# A minibinder at the terminal strand of a bacterial DUF7448 protein

A phenylalanine ends the target chain, offering an aromatic ring just beyond the last β-strand. The target is a bacterial DUF7448 domain-containing protein, possibly one domain of it. All structures and outcomes here are computed, and none is measured.

Target sequence: MSVTIIREMLGQTFCSVYDDRNTNELKLEVNYDHYFLFHHGQDCCESVVIGDIDGDLEDLTGTPITMAEVVTESGDDGNGGSHTWTFFKFATAKGSVTVRWVGESNGYYSESVSLRIVQELNF

Starting binder, 86 residues: SLKKMLQQIIDWLNSPEGKELVAAMMNGNYKKARELREQAVAPRGFSLKAVPENGITLSLTFDGTVFTANTLDDLIAKMREYRKSQ

The binder's first strand pairs with the target's backbone from Gln119 to Phe123, while binder residues including Trp12, Leu21 and Arg37 gather around that phenylalanine. Each mutant is made from the best design so far, the template, and compared with it. Mutations always belong to the binder.

## 1. Arg34 to Thr and Glu38 to Tyr

In the binder's third helix, Arg34 touches target Asn31 and Tyr32 and forms a salt bridge with Asp33, while Glu38 grazes Tyr32. The mutant scores below the template. Thr34 hydrogen-bonds to target Gln119, but Tyr38 finds no steady partner. The lost salt bridge may matter, although the mutations cannot be judged separately.

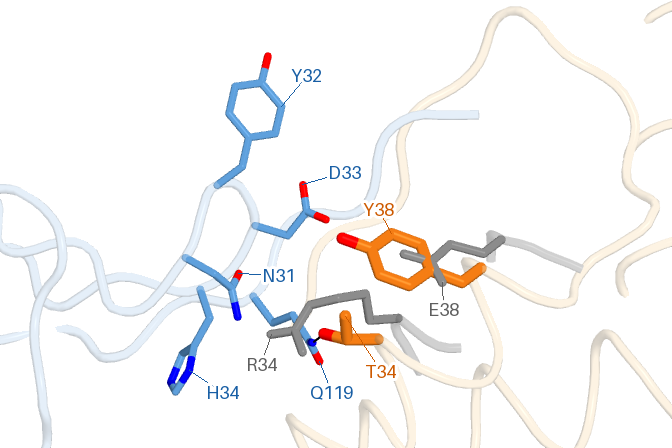
Arg34 to Thr and Glu38 to Tyr near target Asn31, Tyr32, Asp33 and Gln119, with old side chains gray, new ones orange and target residues blue. Dashes in these pictures mark polar contacts in a single prediction; the text goes by what most predictions agree on, which may be fewer bonds.

## 2. Arg34 to Leu and Phe46 to Tyr

Arg34 pairs with target Asp33, and Phe46, on the strand, meets target Phe123 through packing and a backbone hydrogen bond. The modelled interaction gets weaker. Tyr46 preserves those contacts, whereas Leu34 rests on target Leu121 instead. Loss of the charge pair is again a plausible cause, though not an isolated one.

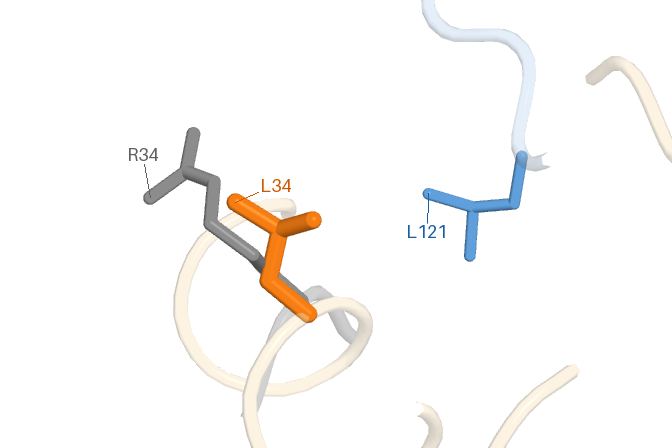
Arg34 to Leu beside target Leu121, with the old binder laid onto the new pose.

## 3. Arg37 to Tyr

From the third helix, Arg37 lies against target Leu121 and Phe123 and hydrogen-bonds to the backbone of Asn122. The mutation is predicted to be severely damaging. No reliable arrangement of the complex emerges, so one can only suspect that this template accommodates a rigid ring less readily than a flexible arginine.

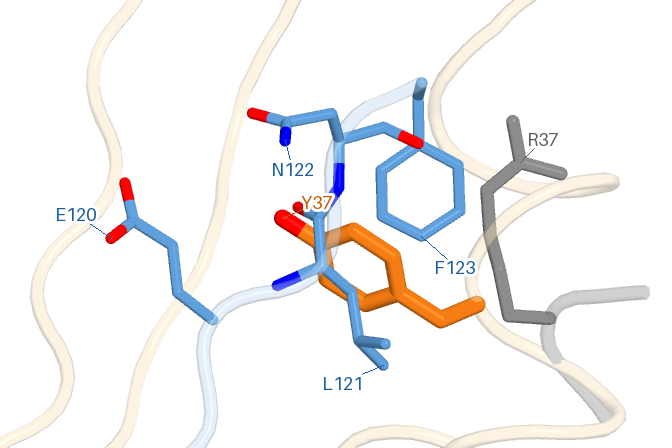
Arg37 to Tyr, laid onto the earlier pose, near target Leu121, Asn122 and Phe123.

## 4. Ser47 to Asp

Ser47 sits on the pairing strand against target Asn122. This mutant scores far below the template and cannot be placed on the target with confidence. Repulsion between the new carboxylate and nearby target Glu120 is one possible reason.

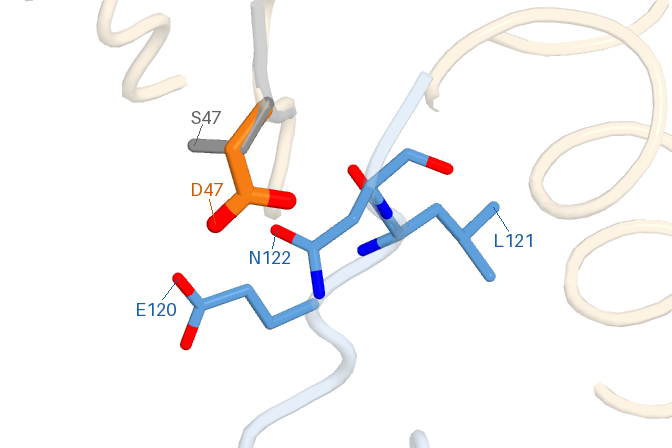
Ser47 to Asp, laid onto the earlier pose, near target Glu120, Leu121 and Asn122.

## 5. Glu53 to Leu

In the loop after the strand, Glu53 forms a salt bridge with target Arg116. Its replacement is predicted to be advantageous, and the mutant becomes the template. Leu53 lies against target Glu8 and Ile117, while binder Val51 leaves target Val118. In this setting, new nonpolar packing seems to compensate for the lost charge pair.

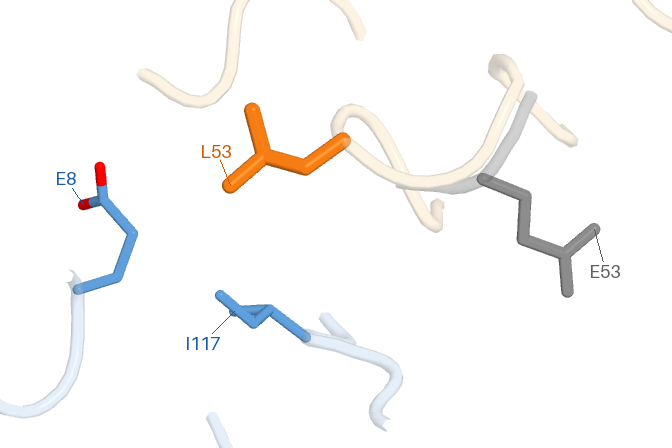
Glu53 to Leu near target Glu8 and Ile117, with the old binder laid onto the new pose.

## 6. Pro52 to Lys

Pro52, at the end of the strand, only brushes target Ile117. With lysine the modelled interaction gets stronger, and the mutation is carried forward. Lys52 touches target Ile5, forms a salt bridge with Glu8 and makes a backbone hydrogen bond with Ile117. Binder Val51 regains target Val118, and binder Leu53 leaves target Glu8.

Proline lacks the amide hydrogen used in strand pairing, so the gain may come from extending that pairing as well as from the added charge.

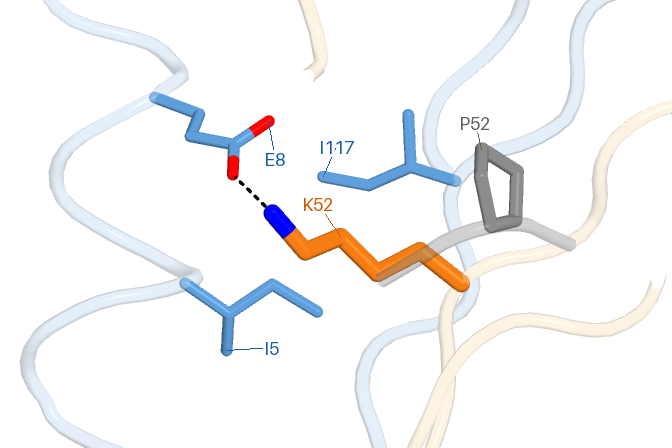
Pro52 to Lys with target Ile5, Glu8 and Ile117.

## 7. Lys49 to Ile

Midway along the strand, Lys49 lies across target Val118 and Glu120. The mutant scores level with the template, which stays in place. Ile49 retains only the Glu120 contact, and binder Ser47 gains a hydrogen bond to target Asn122. A positive charge appears dispensable here.

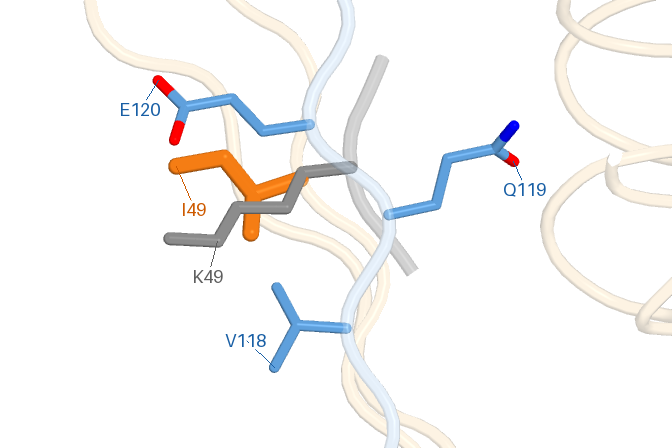
Lys49 to Ile opposite target Val118, Gln119 and Glu120.

## 8. Leu48 to Val

Leu48 pairs its backbone with target Leu121 and leans on Phe123. Valine is predicted to be tolerated, but is not adopted. Both contacts persist, suggesting that a shorter hydrophobic residue well suited to strands can do the same work.

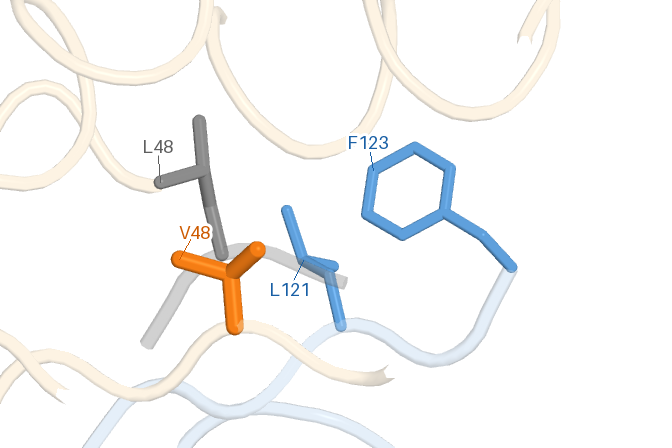
Leu48 to Val beside target Leu121 and Phe123.

## 9. Leu48 to Glu and Lys52 to Arg

Leu48 contacts target Leu121 and Phe123, while Lys52 engages target Ile5, Glu8 and Ile117. Together the mutations are predicted to be highly damaging, and the binder's position becomes uncertain. Arginine conserves the charge at 52, making a carboxylate among nonpolar groups at 48 the likelier cause, though neither is tested alone.

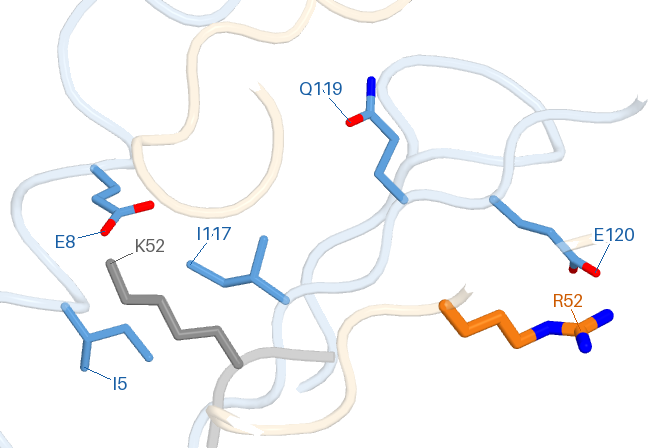
Lys52 to Arg, laid onto the earlier pose, near target Ile5, Glu8 and Ile117.

## 10. Leu48 to Trp

A large indole replaces the leucine that touches target Phe123. The modelled interaction is essentially unchanged, and the template keeps leucine. Trp48 holds the backbone bond to target Leu121 but loses the Phe123 packing. Elsewhere, binder Leu21 reaches target Leu121 and binder Tyr30 reaches target Glu8, perhaps offsetting the loss.

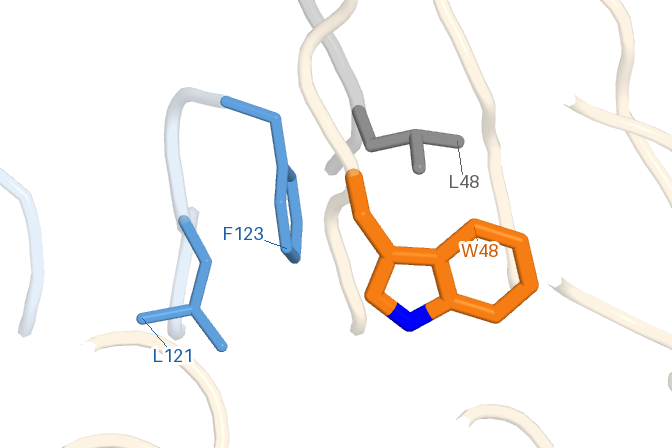
Leu48 to Trp beside target Leu121 and Phe123.

## 11. Met25 to Leu and Lys49 to Arg

Met25, in the second helix, rests on target Gln119 and Leu121, and Lys49 on target Val118 and Glu120. The mutant scores far below the template, with no dependable model of the complex. Since position 49 accepts isoleucine, suspicion falls on replacing flexible methionine with branched leucine, but arginine cannot be cleared.

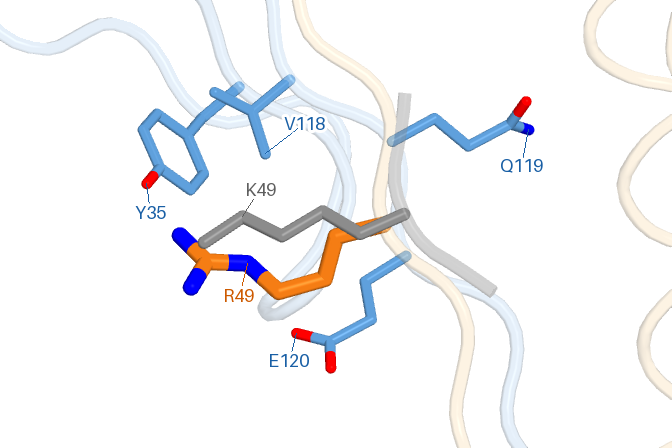
Lys49 to Arg, laid onto the earlier pose, near target Tyr35, Val118 and Glu120.

## 12. Tyr30 to Glu

Tyr30, in the third helix, touches target His34, Ile117 and Gln119, and its backbone hydrogen-bonds to Gln119. The mutation is predicted to be tolerated, leaving the template as it is. Glu30 keeps the His34 contact and the backbone bond, so the ring's additional packing seems to contribute little.

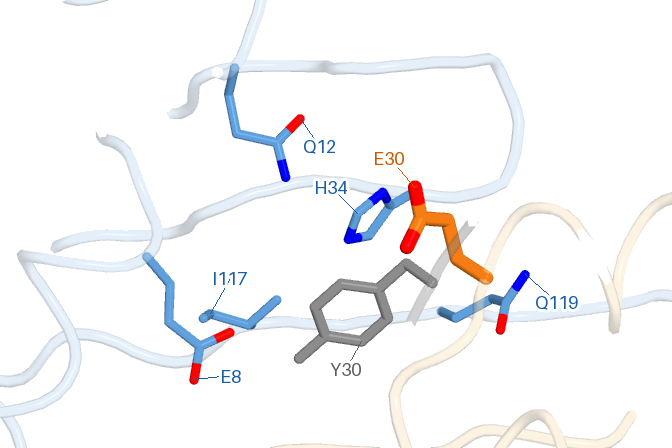
Tyr30 to Glu among target Glu8, His34, Ile117 and Gln119.

## 13. Ser47 to Trp

The small Ser47 lies against target Asn122. Tryptophan scores about the same and is not retained. It spreads across target Glu120 and Asn122 and hydrogen-bonds to the latter. There appears to be room here, which points to chemistry rather than size as the difficulty with aspartate.

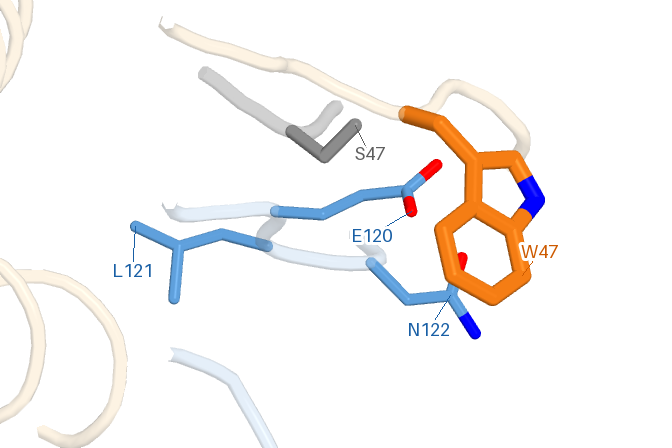
Ser47 to Trp opposite target Glu120, Leu121 and Asn122.

## 14. Arg44 to Gln and Leu48 to Ser

Arg44, in the loop before the strand, and Leu48 both touch target Phe123. The modelled interaction gets much weaker. Gln44 still meets the ring, whereas Ser48 keeps only the backbone bond to target Leu121. Trp48 loses the same packing harmlessly, so contacts alone do not explain the result. Position 48 may need hydrophobic bulk to support the binder's fold, although Gln44 could share the blame.

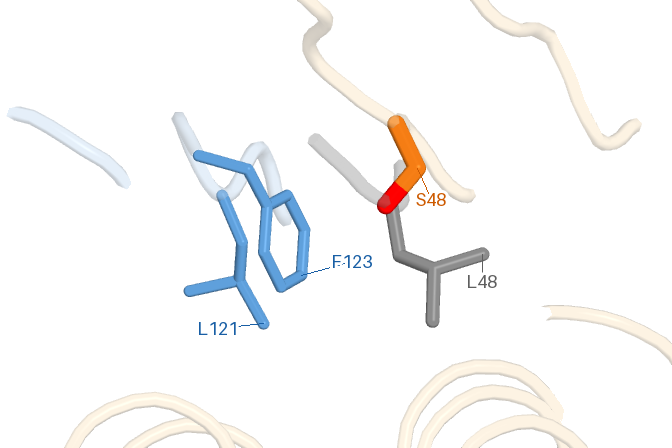
Leu48 to Ser beside target Leu121 and Phe123.

## 15. Leu21 to Ile

Leu21 reaches target Phe123 from the second helix. Its isomer is predicted to be tolerated, and the template stands. Ile21 merely skims target Leu121 and Phe123, implying that close packing from this position is not essential.

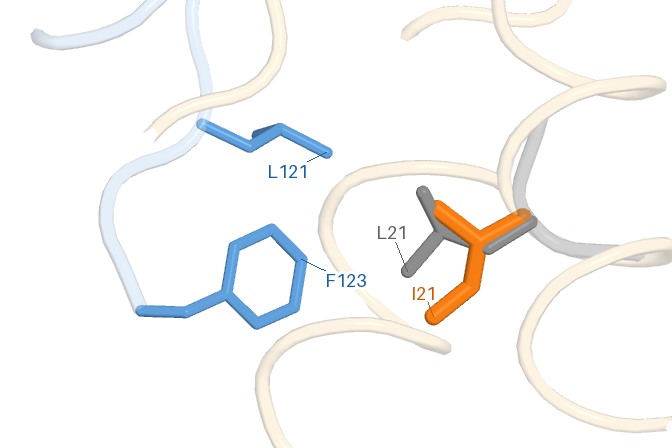
Leu21 to Ile near target Leu121 and Phe123, with the old binder laid onto the new pose.

## 16. Ala33 to Ser

Ala33, in the third helix, makes marginal contact with target Gln119 and Leu121. The mutant scores on a par with the template and is set aside. Ser33 adds a hydrogen bond to Gln119, which may only repay the cost of taking its hydroxyl out of water.

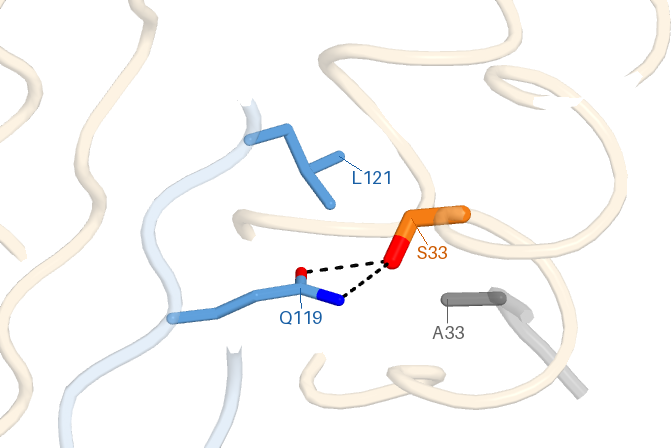
Ala33 to Ser near target Gln119 and Leu121.

## 17. Phe46 to Trp and Leu53 to Glu

Phe46 has packing and backbone contacts with target Phe123, and Leu53 now rests on target Arg116. The mutant scores above the template and replaces it. Trp46 maintains the Phe123 contacts, while Glu53 restores the Arg116 salt bridge, touches target Ser114 and hydrogen-bonds to target His39. Binder Leu21, Tyr30 and Arg37 also gain packing.

This reverses mutation 5. With Lys52 securing the strand's end, glutamate may be better placed than before, but the gain could equally come from the larger ring at 46.

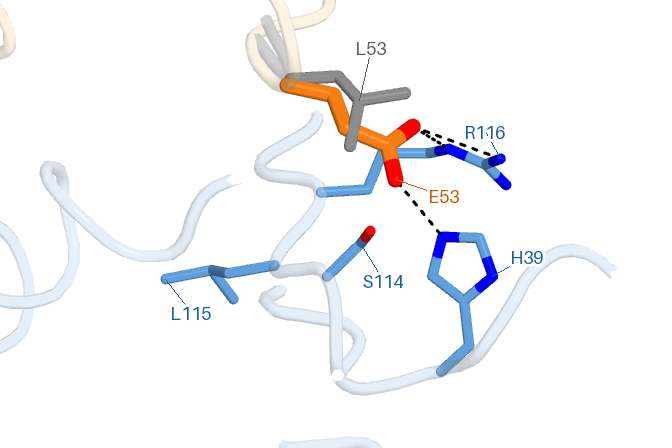
Leu53 to Glu with target His39, Ser114 and Arg116.

## 18. Arg37 to Tyr

Arg37 now lies along target Leu121, Asn122 and Phe123, hydrogen-bonded to the Asn122 backbone. Tyrosine is predicted to be tolerated, and the template keeps arginine. Tyr37 reproduces these contacts, though binder Leu21 loses target Phe123. The template differs from that of mutant 3 only by Trp46 and Lys52, which may steady the complex enough to absorb the change.

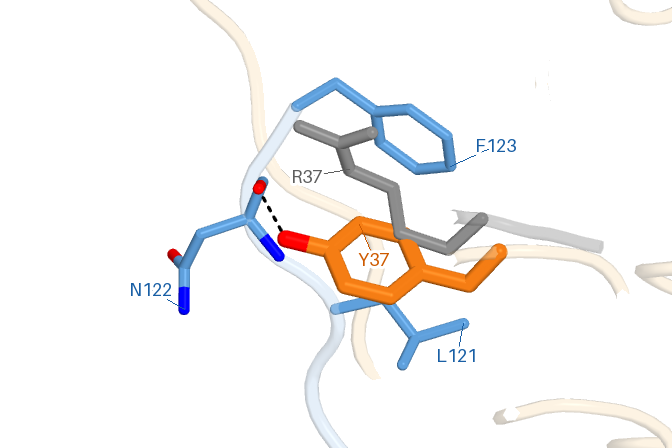
Arg37 to Tyr with target Leu121, Asn122 and Phe123.

## What the target asks of a binder

The best design is mutant 17: SLKKMLQQIIDWLNSPEGKELVAAMMNGNYKKARELREQAVAPRGWSLKAVKENGITLSLTFDGTVFTANTLDDLIAKMREYRKSQ

It scores far above the starting binder, and its interface is predicted with confidence. Because position 53 returns to glutamate, the net mutations are Phe46 to Trp and Pro52 to Lys.

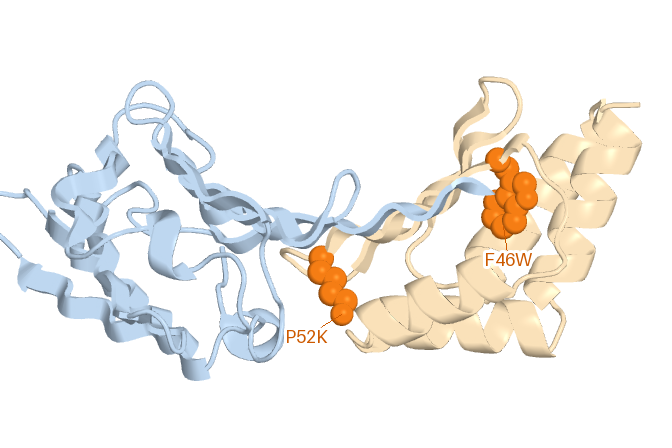
The final complex, with the target pale blue, the binder pale orange and side chains that differ from the start as orange spheres.

The predictions favor a binder strand, residues 45 to 52, paired with the target's backbone from Ile117 to Phe123. At one end they prefer lysine to proline at 52, continuing the pairing and meeting target Glu8. Beside it, glutamate at 53 suits target Arg116 and His39, although leucine is preferred while 52 is proline. At the other end, they favor enclosing target Leu121 and Phe123 with an aromatic residue at 46 and with binder Trp12, Leu21, Met25 and Arg37.

Position 48 accepts hydrophobic side chains of varied size, whereas both mutants with a polar residue there score far lower, each with a second mutation. The predictions also disfavor aspartate at 47, Leu25 combined with Arg49, and, in the starting binder, tyrosine at 37 or the paired mutations that remove Arg34. The single substitutions at 21, 30, 33 and 49 make little difference, and an extra hydrogen bond from 33 or 47 brings no predicted gain.